# Reshaping a minibinder against an Lrp/AsnC family regulator

The starting design was a 66-residue minibinder of three helices, with the first two resting against an Lrp/AsnC family transcriptional regulator from Aggregatibacter actinomycetemcomitans. Every structure and binding outcome described here was computed, not measured.

Target sequence: VRFIQVFADSIIPNFYVVYFLYWKDQHALHPKKLNCNLLVYVQGTFFEEDPELKERFIFEVKLIPQITECHLMAGSYDFILKMWVSDLEEFNSIKNKYLTKDIGIKTLKSEVSLKTVKSTTELPL

Starting binder: SREALKETLYEMYLGVKEIAEGDEELADRYFAQIVELYHTLPAEEFMRYARVKLRRIAEAAEARRQ

Co-folded model of the target and the binder:
Amino acid sequence: VRFIQVFADSIIPNFYVVYFLYWKDQHALHPKKLNCNLLVYVQGTFFEEDPELKERFIFEVKLIPQITECHLMAGSYDFILKMWVSDLEEFNSIKNKYLTKDIGIKTLKSEVSLKTVKSTTELPL
Amino acid sequence: SREALKETLYEMYLGVKEIAEGDEELADRYFAQIVELYHTLPAEEFMRYARVKLRRIAEAAEARRQ
């Protein structure tokens, strides 16, 4: 709309930006999510202490937009993920495609949050 | 294909960590810029823009050391 008009009237060298925005509209790869109501916490373990596999795990987590938090943990499990998804089908798809033995994951345990009672980013003083 | 890009993307991830010289928060901010391109561009355009972005990240990091 406005970008197309600007492309036609005044900006020739940068038509790639206009083409990219037009391409994005045509493919609609990511319609705005109107509903990410399912909160899932995932705990897991690694097969071994392998720094390269841990790095692969961290990399994979950073690529997945539905994972909003990831912590490496001390104790009975090695990591915890916080995930926002639209439904269990989306959760299972992400799990089965990305959270696999190929990046060192031995076990996964997932639990759906029934209700968020409190959530804040402010630390106590 | 987008899956084929993952190995290249991993190399960029490692490169960003090296550029950030142990500053994990800075590395995260740098890599997030590349991840945005990965999710918003077609595969053929991603490589072009990601290489430019990585070069600019390296330049910005060098300027910070001045």
């Amino acid at each position: 709309v406005r970008f197309i008009q600007v492309f036609a009237d005044s900006i020739i060298p940068n038509f790639y930006v206009v083409y990219f925005l037009y391409w994005k509209d045509q493919h609609a790869l990511h319609p705005k999510k109107l509903n990410c109501n399912l909160l899932v916490y995932v705990q897991g373990t690694f097969f071994e202490e392998d720094p390269e596999l841990k790095e692969r795990f961290i990399f994979e987590v950073k690529l997945i937009p539905q994972i909003t938090e990831c912590h490496l943990m001390a104790g009975s499990y090695d990591f915890i993920l916080k995930m926002w998804v639209s439904d269990l089908e989306e959760f299972n798809s992400i799990k089965n495609k990305y959270l696999t033995k190929d990046i060192g994951i031995k076990t996964l345990k997932s639990e759906v949050s029934l209700k968020t009672v409190k959530s804040t980013t402010e630390l106590p003083l | 294909s987008r899956e084929a890009l993952k190995e290249t993307l991993y190399e960029m991830y490692l490169g960003v960590k090296e550029i950030a010289e142990g500053d994990e928060e800075l590395a995260d901010r740098y890599f997030a810029q590349i991840v945005e391109l990965y999710h918003t561009l077609p595969a053929e355009e991603f490589m072009r823009y990601a290489r430019v972005k990585l070069r600019r990240i390296a330049e910005a990091a060098e300027a910070r050391r001045q």

The binder's Leu9, Tyr10, Tyr13, Phe31 and Val35 covered a hydrophobic patch formed by the target's Phe59 and Leu63. Around it, the binder's Glu3, Lys6, Glu7, Lys17 and Asp28 made salt bridges with the target's Lys97, Glu60, Arg56, Glu55 and Lys62, respectively. Each variant added several swaps to the incumbent, the best design so far, and was judged against it.

## The hydrophobic patch and its rim

K6L, L41A and Y49Q in the binder, compared with the incumbent, produced looser predicted binding. Lys6 had paired its charged tip with the target's Glu60 while resting against Leu63. Leucine cannot make that salt bridge, and in a different pose it only grazed this region. Ala41 brushed the target's Tyr22, and position 49 stayed out of contact. The lost charge pair was a plausible cause, though not an isolated one.

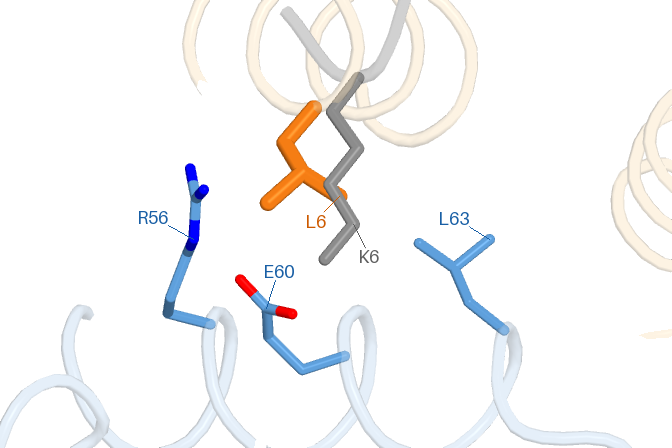
K6L near the target's Arg56, Glu60 and Leu63, with the old binder laid onto the new pose; the old side chain is gray, the new one orange and the target's residues blue. In every panel, a dashed line is a polar contact in that particular model; the description keeps to bonds found in a majority of the models.

L14A, V35S and L41G left the design a much weaker binder in the prediction, with no reliable placement on the target. Val35 had sat against the target's Leu63, a nonpolar neighbor poorly suited to serine. Leu14 had only skimmed the target's Glu55, and Leu41 had no lasting contact. Shrinking all three may have cost both interface packing and support for the fold.

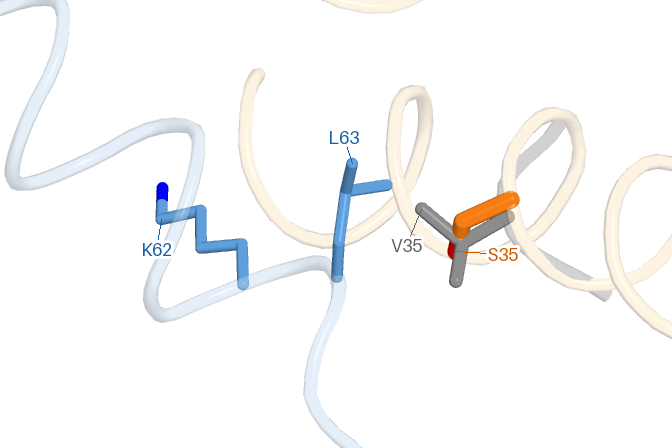
V35S, overlaid on the earlier pose, near the target's Lys62 and Leu63.

The variant with M12L, Y13F and Y49L showed a large loss of predicted affinity and could not be positioned with confidence. Tyr13 had leaned on the target's Glu55 and Phe59 and hydrogen-bonded to Glu55. Phenylalanine keeps the ring but lacks the hydroxyl, so that bond was the obvious suspect. Met12 and Tyr49 had made no regular contact, though changing them could have disturbed the helices.

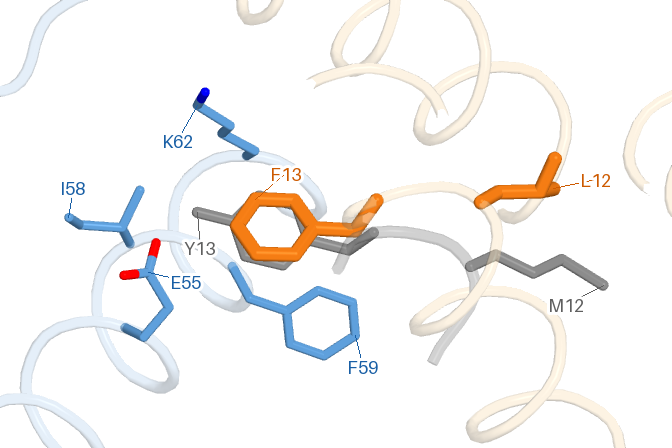
Y13F and M12L, overlaid on the earlier pose, with the target's Glu55, Ile58, Phe59 and Lys62.

E7Y, Y10W and P42F, applied to the incumbent, yielded a far looser predicted binder whose pose was uncertain. Tyrosine at 7 removed the charge that had paired with the target's Arg56. Tyr10 had fitted against Arg56 and Phe59, where the larger tryptophan may have lacked room. Pro42 lay in a loop without touching the target, but replacing a proline can alter a turn.

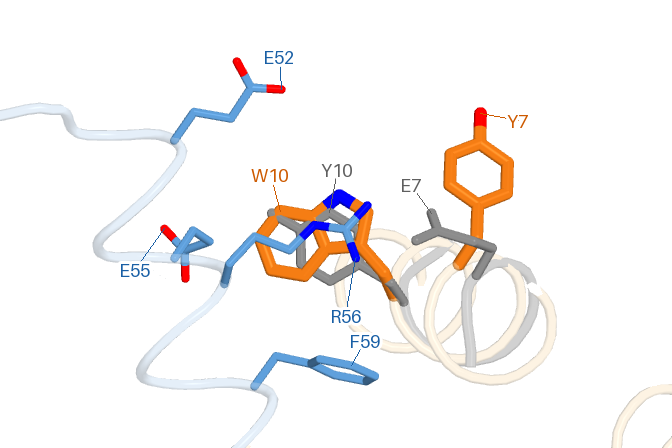
Y10W and E7Y, overlaid on the earlier pose, near the target's Glu55, Arg56 and Phe59.

L9F, Y10A and Y49F appeared to hurt predicted binding badly, and no dependable pose emerged. Leu9 had nestled against the target's Phe59 and Leu63, and phenylalanine demanded more space there. Next door, alanine removed the ring that had covered Arg56 and Phe59. Crowding at one position and a gap at the next could both have contributed, while position 49 had been off the interface.

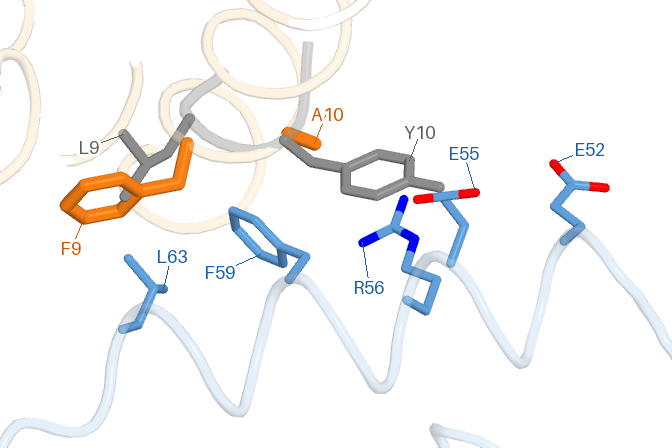
Y10A and L9F, overlaid on the earlier pose, near the target's Arg56, Phe59 and Leu63.

Against the incumbent, K6T, V35T and L41F gave much looser modelled binding and no trustworthy complex. Threonine at 6 had neither the reach nor the charge to pair with the target's Glu60. At 35 it kept valine's shape but put a hydroxyl where the side chain had met the target's Leu63. The loop swap at 41 had no established contact to break.

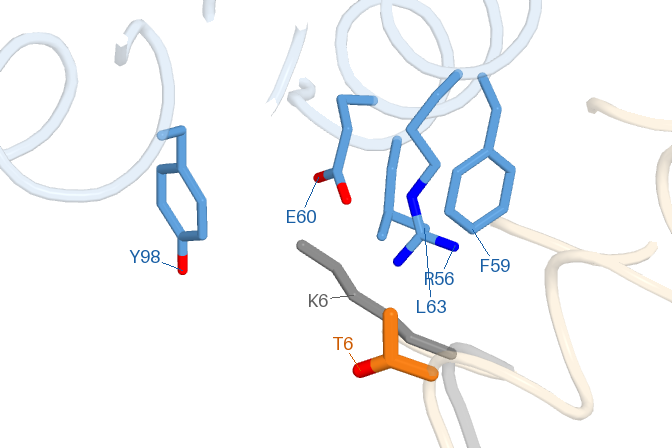
K6T with the target's Arg56, Phe59, Glu60, Leu63 and Tyr98.

Y10F, F31R and Y49I made the design a far weaker predicted binder, without a settled pose. Phe31 had spanned the target's Phe59, Lys62 and Leu63. Arginine would bring a positive charge to that largely nonpolar spot, close to Lys62, which seemed the likeliest problem. The milder swap at 10 and the one at noncontacting 49 could not be judged separately.

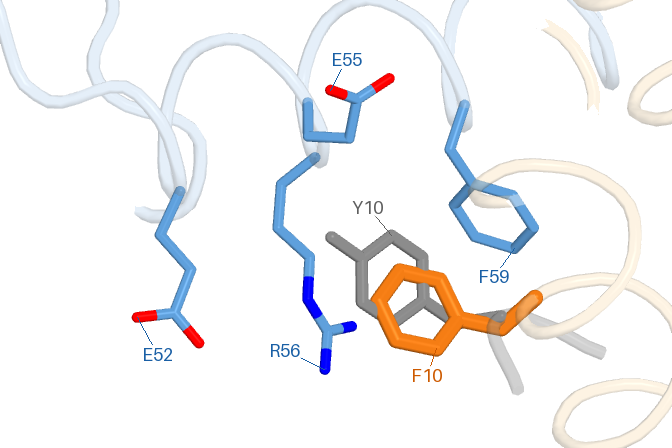
Y10F, overlaid on the earlier pose, near the target's Glu55, Arg56 and Phe59.

## The edges of the interface and the helices behind it

The variant with E3R, L14F and Y49E showed a gain in predicted affinity and became the incumbent. Where Leu14 had skimmed the target's Glu55, the larger Phe14 packed against it. Arg3 gave up the salt bridge to the target's Lys97, so that pair was evidently dispensable, and Glu49 remained out of contact. As the pose shifted, the binder's His39 settled against the target's Pro65, while its Lys17 stopped packing on Glu55 but kept the salt bridge. The added packing may explain the gain, but no single swap could be credited.

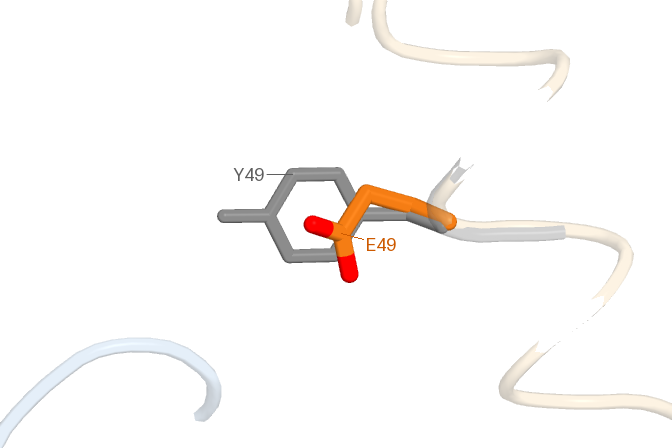
Y49E, with the old binder laid onto the new pose and no target residue near enough to draw.

L5A, Y38W and K53L, added to this new incumbent, yielded a much looser predicted binder with no reliable pose. None of the replaced residues had touched the target consistently, so the contacts did not explain the result. A change in packing among the binder's own helices was one possibility.

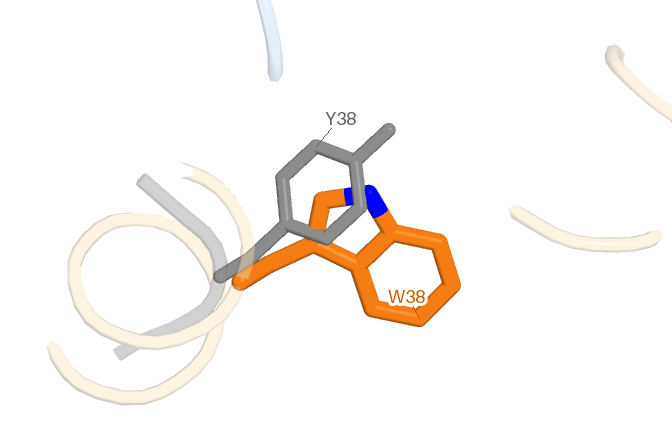
Y38W, overlaid on the earlier pose, with no target residue near enough to draw.

F31Y, H39R and T40L seemed to harm predicted binding greatly. Tyr31 still met the target's Phe59 and Lys62 but lost Leu63, perhaps because its hydroxyl suited the nonpolar patch poorly. His39 had hydrogen-bonded to the backbone of Leu63 and rested on Pro65, whereas Arg39 only brushed Lys62 and Leu63. Leu40 grazed the target's Arg2, and the binder's Tyr13 stopped packing against Glu55. The hold around Leu63 thus thinned from both positions 31 and 39.

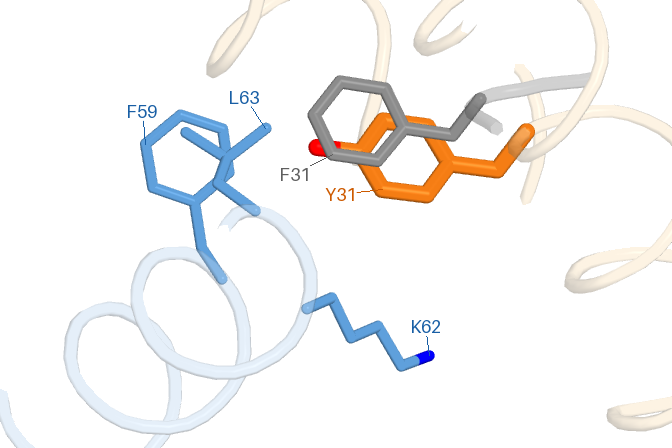
F31Y with the target's Phe59, Lys62 and Leu63.

## The helices facing Arg56, Phe59 and Leu63

E7Y, L9I and L41V produced far looser predicted binding than the incumbent. Tyr7 lost the salt bridge to the target's Arg56 and found nothing in its place. Ile9, which branches closer to the backbone than leucine, kept Phe59 but no longer reached Leu63. In the shifted pose the binder's Phe31 also slipped off Leu63, and Val41 made no lasting contact. Once more, an uncovered Leu63 accompanied a large loss.

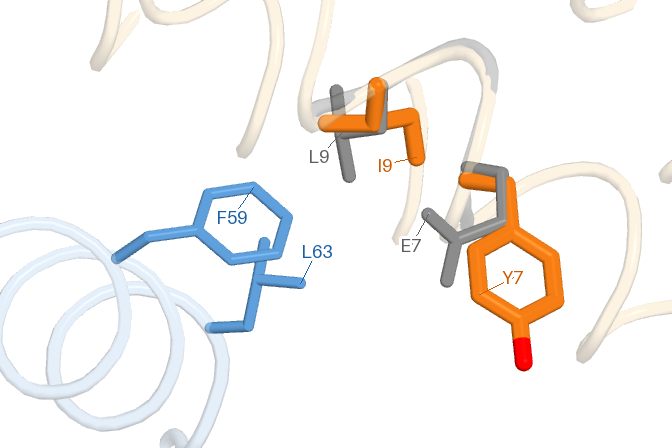
L9I and E7Y with the target's Phe59 and Leu63, the old binder laid onto the new pose.

K6N, E7G and K17L left a much weaker predicted binder that could not be placed confidently. Together they removed the charges that had paired with the target's Glu60, Arg56 and Glu55. Lys6 had by then also been lying against both Phe59 and Leu63, a role ill suited to short, polar asparagine. Glycine may additionally have loosened the first helix.

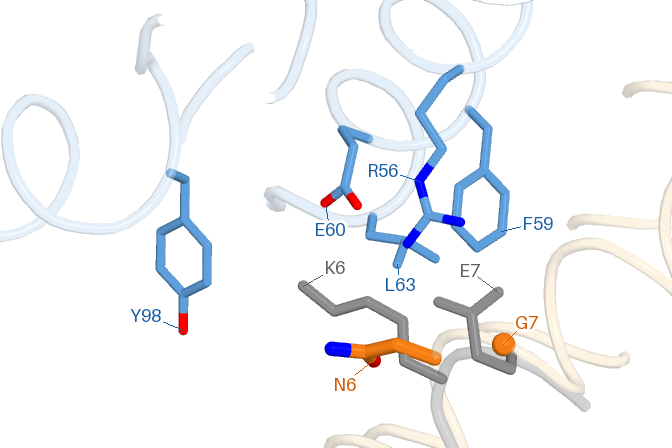
K6N and E7G, overlaid on the earlier pose, near the target's Arg56, Phe59, Glu60 and Leu63.

The variant with K6Y, L9V and F31M showed a steep fall in predicted affinity and had no dependable pose. All three original residues had touched the target's Phe59 and Leu63. Valine shortened the reach from position 9, methionine replaced a flat ring with a flexible chain, and tyrosine could not make the salt bridge to Glu60. Nonpolar surface alone apparently did not substitute for the original shapes and charge.

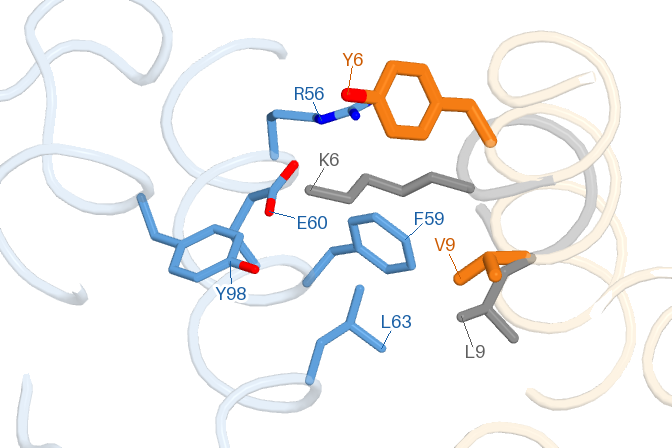
K6Y and L9V, overlaid on the earlier pose, near the target's Phe59, Glu60 and Leu63.

I34L, Y38W and K53L yielded a tighter predicted binder, which became the incumbent. Trp38 lightly touched the target's Leu63, which Tyr38 had not steadily reached, while Leu34 and Leu53 stayed off the target. The pose shifted and even brought the binder's Lys6 close to the like-charged Arg56 of the target, so the contacts explained little of the gain. Y38W and K53L had fared poorly alongside L5A on the same incumbent. Either losing Leu5 had been costly or Leu34 helped accommodate the pair, possibly through packing inside the binder.

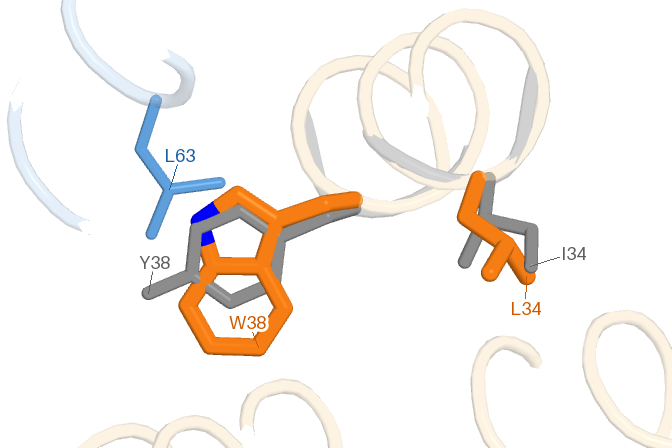
Y38W and I34L with the target's Leu63, the old binder laid onto the new pose.

Y10H, E36D and R48F appeared to hurt predicted binding sharply, leaving the pose uncertain. In this incumbent, Tyr10 hydrogen-bonded to the backbone of the target's Arg56 as well as packing against Arg56 and Phe59. Smaller, more polar histidine probably could not do both jobs. Glu36 had only brushed the target's Lys24, and Arg48 had made no regular contact.

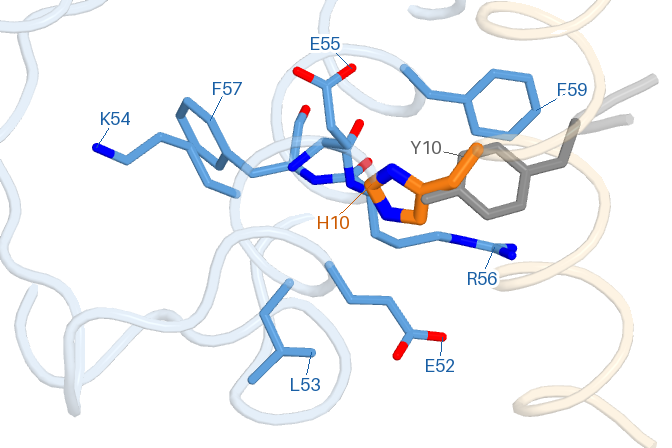
Y10H, overlaid on the earlier pose, near the target's Glu55, Arg56 and Phe59.

Y13F, H39Q and L53V, compared with the incumbent, produced far looser predicted binding and no reliable complex. Phe13 again lacked the hydroxyl for the target's Glu55. Glutamine can form hydrogen bonds, but it lacked the ring that His39 had set against the target's Pro65 while bonding to the Leu63 backbone. Position 53 had been off the interface, so any effect there was probably indirect.

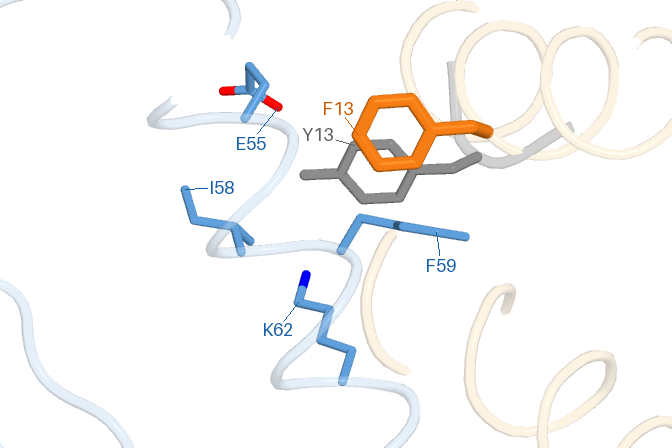
Y13F, overlaid on the earlier pose, with the target's Glu55, Ile58, Phe59 and Lys62.

## The whole interface

The best design carried E3R, L14F, I34L, Y38W, Y49E and K53L. It was predicted to bind far better than the start, with a confidently modelled interface. The central contacts survived, and the binder's Thr40 and Leu41 now rested against the target's Lys24 and Phe20, respectively.

Final binder: SRRALKETLYEMYFGVKEIAEGDEELADRYFAQLVELWHTLPAEEFMREARVLLRRIAEAAEARRQ

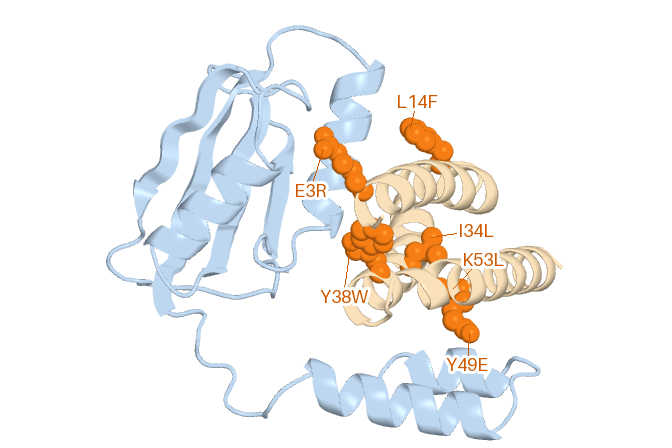
The whole final complex, with the target pale blue, the binder pale orange and side chains that differ from the start as orange spheres.

Because swaps always came in groups, the preferences of single positions remain inferences. The predictions favor a close nonpolar cover over the target's Phe59 and Leu63, supplied by the binder's Leu9, Phe31 and Val35. They favor tyrosines at 10 and 13, which combine packing with hydrogen bonds to the target's Arg56 backbone and Glu55, and histidine at 39 beside Leu63 and Pro65. At the rim, they favor lysines at 6 and 17 facing the target's Glu60 and Glu55, and acidic residues at 7 and 28 facing its Arg56 and Lys62, although position 28 was never varied.

The predicted gains came from the margins and the supporting helices, and included larger aromatic rings at binder positions 14 and 38. The changes to avoid, on this evidence, are those that uncover the target's Leu63, put polar groups on its hydrophobic patch, reshape the central tyrosines or remove the charge pairs beside them.